The target is the transcriptional coactivator p15 (PC4) C-terminal domain-containing protein.

Target sequence: MAEIKYDIIQRIAVLSQRPRGWERQLNLISWNGGEPKYDIRDWSPDGTRMGKGISLSAEELGVLKGILEEMEEITVPEEPDLPEE

Starting minibinder sequence: MSLKEILDRIVNSPRNRGNRKLAKKVFYRVARYAKSTDGGEEPEEEDGEMSDELLVKAAEAAMRFFRGLKRVLKKQ

In silico complex, binder last:
Amino acid sequence: MAEIKYDIIQRIAVLSQRPRGWERQLNLISWNGGEPKYDIRDWSPDGTRMGKGISLSAEELGVLKGILEEMEEITVPEEPDLPEE
Amino acid sequence: MSLKEILDRIVNSPRNRGNRKLAKKVFYRVARYAKSTDGGEEPEEEDGEMSDELLVKAAEAAMRFFRGLKRVLKKQ
Repeated sequence: MAEIKYDIIQRIAVLSQRPRGWERQLNLISWNGGEPKYDIRDWSPDGTRMGKGISLSAEELGVLKGILEEMEEITVPEEPDLPEE
Repeated sequence: MSLKEILDRIVNSPRNRGNRKLAKKVFYRVARYAKSTDGGEEPEEEDGEMSDELLVKAAEAAMRFFRGLKRVLKKQ
């Protein structure tokens, strides 16, 4: 089942703990010798299985950063016109 | 704020003006991933592009995922 070659260039962060010891991780991964991409993916505790994930180019990560910044503005919706009691 | 308003704000943001299609695609891919991993087996709705209606339904899982991701990226 592991027909795809990959090389973890940099381990960036563990995003969350998943059931059964799986971890959701953010890593910089080169797939099949290609340009490294930012990969968000669940990994088994023994490292033998890759779960579902997404890989983002540097351009796409920049777009994702803009999305997160926009969401931060959305999640602070109140103008100070009339403060809440 | 409704999930639809959040999506509209993101797509129409001045930050994403030159990359509206890419911004929608990135949000779409992350939302689909978050939905597919958040509740066990989800039936495949369609192979292909996720509709705007389906994307809105997935946005709750996406918001939870984005919040966690933002926290990690800000720390790092």

All structures and binding effects here are model predictions, so experiments might show something different.

Is the binder with D38N, G68I and K70R worse at binding than the starting sequence? No, it's predicted to be better, and it becomes the parent sequence. Neither D38 nor G68 has a steady partner, whereas N38, in a loop, hydrogen-bonds to target R18 and I68, on helix 3, rests against target L15. R70 keeps the lysine's contact with target E72 and adds L68. Covering more hydrophobic surface may help, but no single change can take the credit.

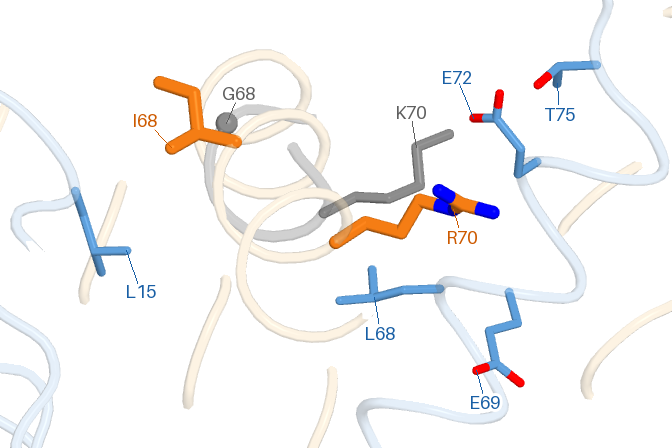
K70R and G68I near target L15, L68 and E72, with old side chains gray, new ones orange and target residues blue. Dashes in these pictures mark polar contacts in a single prediction; only those that persist from model to model count as bonds in the text.

Is S36V a good idea or a bad idea for binding? Neither, really: predicted binding holds steady, and S36 stays. Neither serine nor valine makes a lasting target contact from this spot on helix 2.

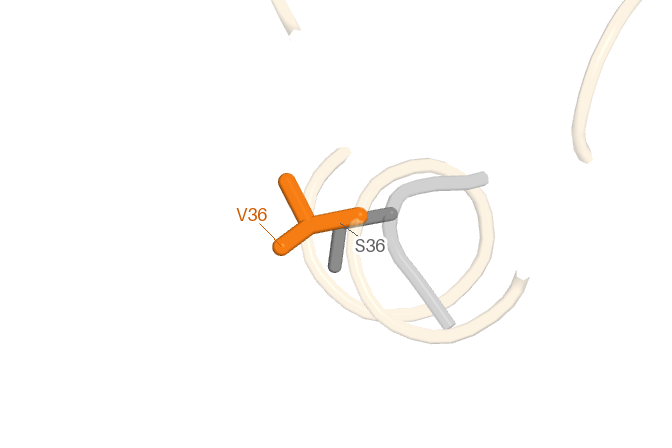
S36V, with no target residue close enough to draw.

Does A23V count as a gain, a loss or neutral for binding? A predicted gain, and it joins the parent sequence. On helix 2, alanine only grazes target V63 and I67, while the larger valine settles against both, probably filling space along this hydrophobic helix face. Binder V26 also gains contacts there, though a few others disappear elsewhere.

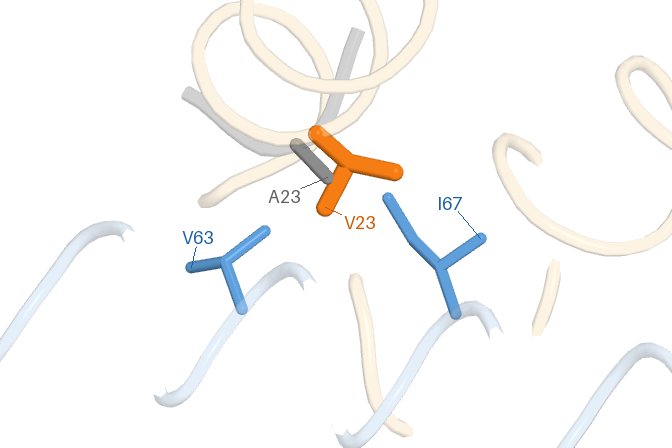
A23V beside target V63 and I67.

Does the A61P variant retain less affinity than the parent sequence? No, it's predicted to hold more, and the change is kept. Neither residue at this helix 3 position steadily touches the target, and binder Q76 loses its contact with target I12. The contacts don't explain the gain.

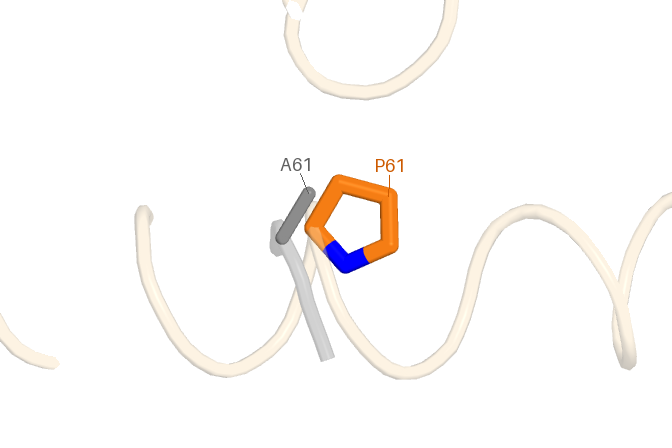
A61P, with no target residue within drawing range.

Is the K35Y variant a worse binder than the parent sequence? No, it's modelled as better, so Y35 carries forward. This helix 2 position has no steady target partner before or after, leaving the cause unclear.

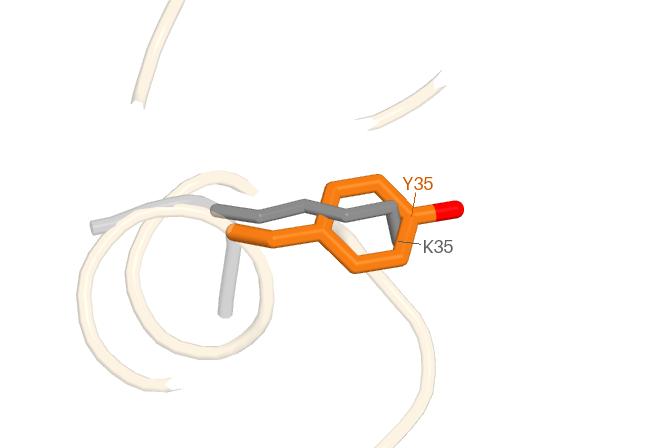
K35Y, with no target residue near enough to show.

Are S13R, L22M and N38E together a good idea or a bad one? A bad idea: predicted binding drops, and the parent sequence stands. In the binder's loops, R13 trades serine's hydrogen bond to target E70 for packing there and a salt bridge to E73, while E38 turns a now faint contact with target R18 into a salt bridge. On helix 2, M22 keeps leucine's contact with target V63 but loses E59. The cause can't be isolated, but extra salt bridges clearly don't guarantee a gain.

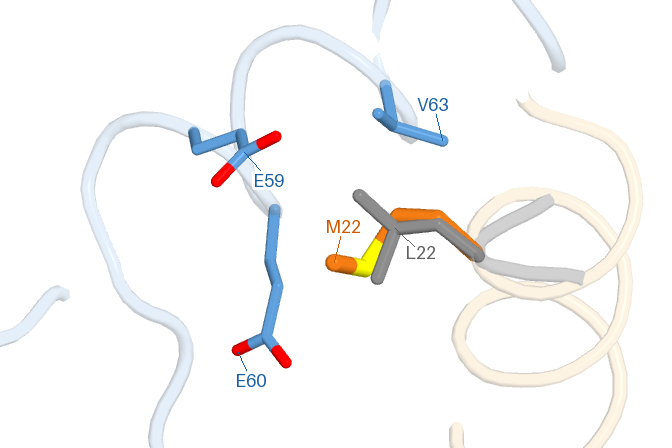
L22M near target E59, E60 and V63.

Is K25T a gain, a loss or neutral? Neutral in the prediction, so K25 stays. The lysine on helix 2 forms a salt bridge with target E60, which the short, uncharged threonine gives up. That bridge seems dispensable, perhaps because binder R29 also pairs with E60.

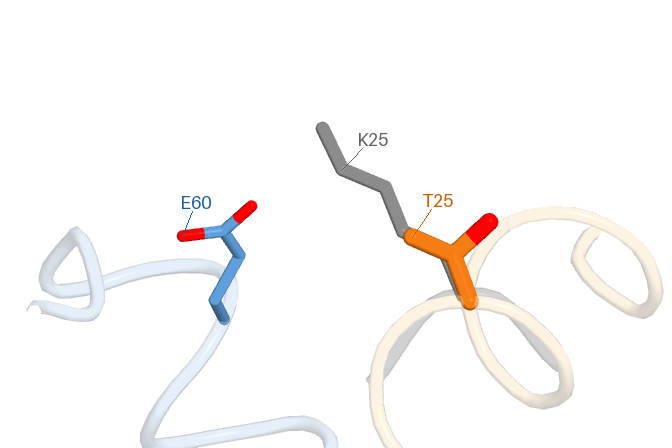
K25T beside target E60.

Does K74R leave the binder with less affinity than the parent sequence? No, computed affinity is about the same, and the change isn't kept. In the parent sequence, this helix 3 lysine has no steady partner. Arginine forms a salt bridge with target E72, which may add little because binder R70 already makes one.

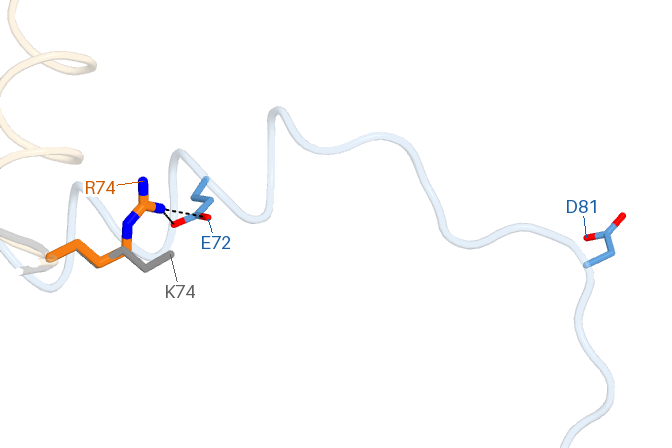
K74R near target E72 and D81.

Is the V72G variant worse at binding than the parent sequence? No, they're predicted to be comparable, and V72 stays. Removing this helix 3 side chain leaves only a glancing contact with target L15, which binder F65 and L69 also let go. New contacts, including binder I68 with target S16 and binder L69 with target L64, may compensate.

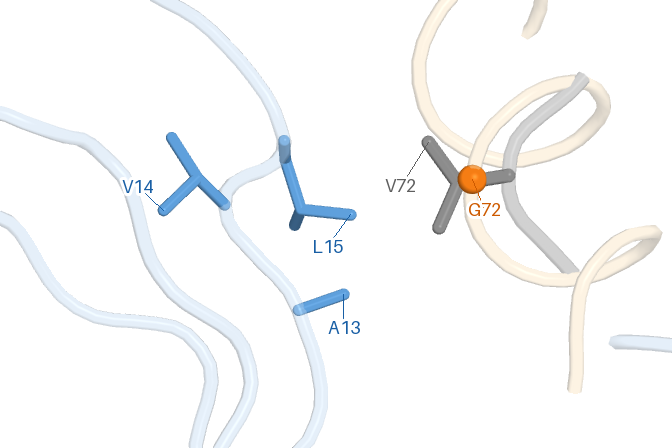
V72G beside target A13, V14 and L15.

What about F27R: good idea or bad idea? A bad one, as predicted binding falls sharply, and it is dropped. Phenylalanine on helix 2 lies against target I67, which arginine hardly reaches. The likely cost is replacing a hydrophobic ring with a charge beside a nonpolar surface, and contacts gained elsewhere don't make up for it.

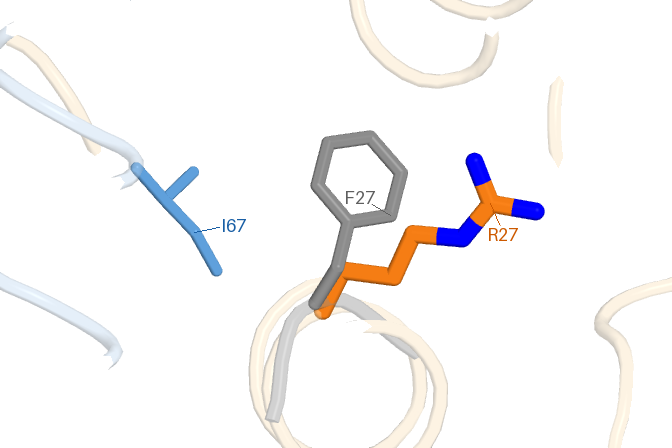
F27R beside target I67.

Does V30D come out as a gain, a loss or neutral? A large predicted loss, so V30 stays. The valine on helix 2 only brushes target I54 and L64, yet with aspartate the binder can't be placed reliably on the target at all. Burying a negative charge beside those hydrophobic residues is probably costly, and aspartate may also weaken the helix.

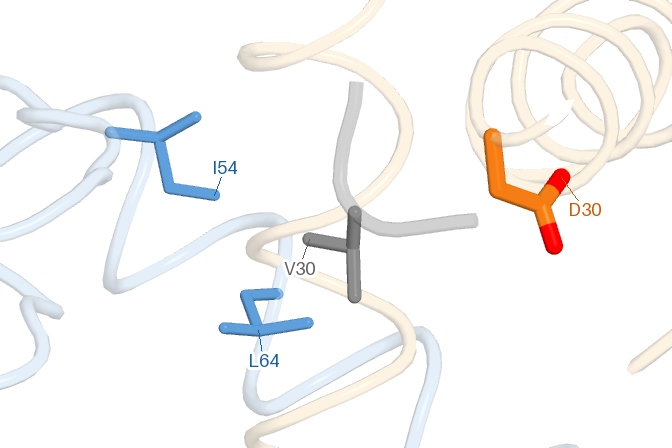
V30D laid onto the parent sequence's pose, near target I54 and L64.

Does the V26I variant hold less affinity than the parent sequence? No, it's expected to hold about the same, and V26 stays. Both helix 2 residues touch target E60, V63, L64 and I67, suggesting that the site has room for an extra methyl group but little use for it.

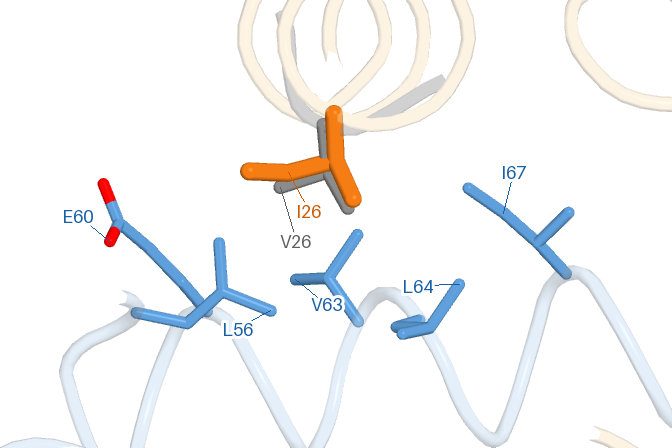
V26I among target L56, E60, V63, L64 and I67.

Does R15K make binding worse? No, the prediction is comparable, and the parent sequence is unchanged. The loop arginine forms salt bridges with target E69, E70 and E73, and lysine keeps those to E69 and E70. Either positive side chain seems to suit this acidic patch.

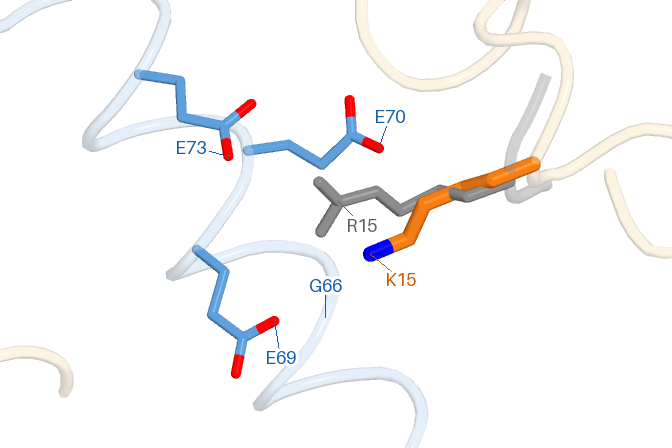
R15K near target E69, E70 and E73.

Is going back to alanine with V23A a good idea or a bad one? A bad idea: modelled binding drops, so V23 stays. Alanine still meets target I67 but loses V63. This agrees with the earlier trial at this helix 2 position, and suggests that valine's bulk helps it span both residues.

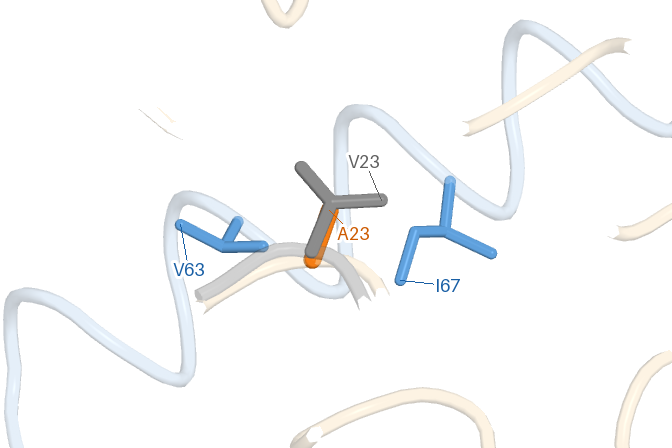
V23A beside target V63 and I67.

Do K25L, N38Y and F66Y add up to a gain, a loss or no difference? A predicted loss, and none is kept. L25 on helix 2 gives up the salt bridge to target E60. In the loop, Y38 replaces a faint touch on target R18 with packing against R18 and R24, plus a hydrogen bond to R24. Y66 on helix 3 keeps phenylalanine's contacts with target L68 and M71, but brings a hydroxyl to that nonpolar patch. K25T suggests the lost bridge alone isn't responsible, though no culprit is isolated.

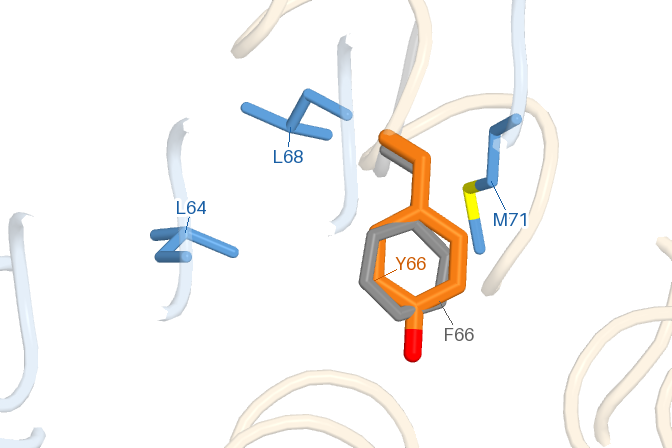
F66Y near target L64, L68 and M71.

Does the variant with I6V, R15W and Y33W retain less affinity than the parent sequence? Yes, far less by prediction, and it is set aside. V6 on helix 1 still touches target M71, while W15 loses the loop's salt bridges to target E69, E70 and E73. W33 on helix 2 keeps tyrosine's packing and its hydrogen bond to the target K52 backbone, but loses the one to target R24. These polar losses are plausible causes, though the changes can't be separated.

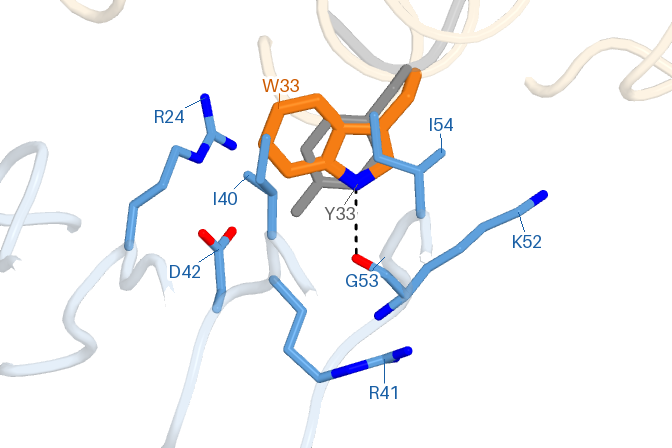
Y33W among target R24, I40, K52, G53 and I54.

Is the T37W variant worse at binding than the parent sequence? Yes, it's predicted to be worse, so T37 stays. At the end of helix 2, threonine hydrogen-bonds to target R24, touches target K52 and uses its backbone to hydrogen-bond to target R18. Tryptophan merely leans on R24, probably because it is too bulky for this polar arrangement.

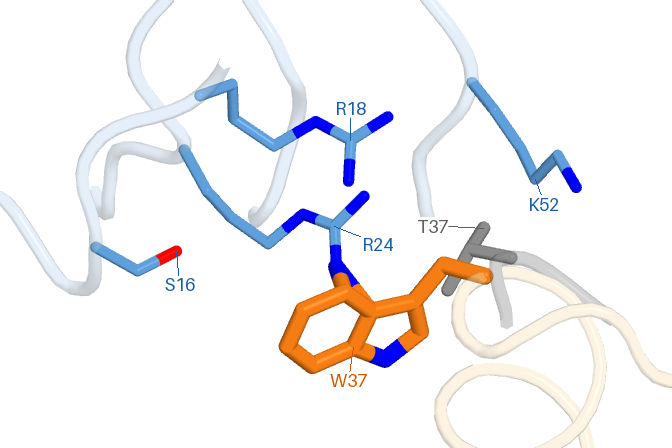
T37W near target S16, R18, R24 and K52.

The best design overall carries A23V, K35Y, D38N, A61P, G68I and K70R. It is predicted to bind far better than the start, with a confidently modelled interface.

Final sequence: MSLKEILDRIVNSPRNRGNRKLVKKVFYRVARYAYSTNGGEEPEEEDGEMSDELLVKAAEPAMRFFRILRRVLKKQ

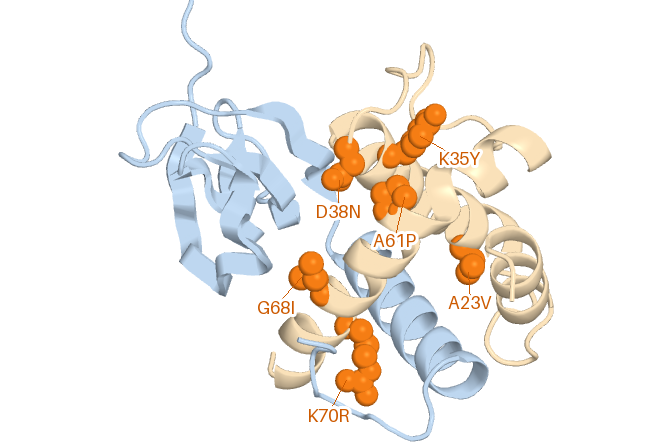
The final complex, with the target pale blue, the binder pale orange and side chains that differ from the start as orange spheres.

For this target, the predictions favor hydrophobic side chains along the helix face formed by its V63, L64, I67, L68 and M71. On the binder, that means valine over alanine at 23, valine or isoleucine at 26, and nonpolar residues such as F27 and V30. Binder I6, I10 and F66 extend that cover, while F65, I68, L69 and V72 gather around target L15, though V72 can be spared. Binder Y35 and P61 are also favored, for reasons the contacts don't reveal.

Around this core, the favored design matches the target's polar groups. Binder Y33 and the small T37 hydrogen-bond to target R24, arginine or lysine at binder position 15 faces target E69 and E70, and binder R29 and R70 pair with target E60 and E72, respectively. The predictions argue against arginine at 27, aspartate at 30, tryptophan at 37, and combined changes that strip polar contacts from 15 and 33. They give little reason to chase extra salt bridges for their own sake.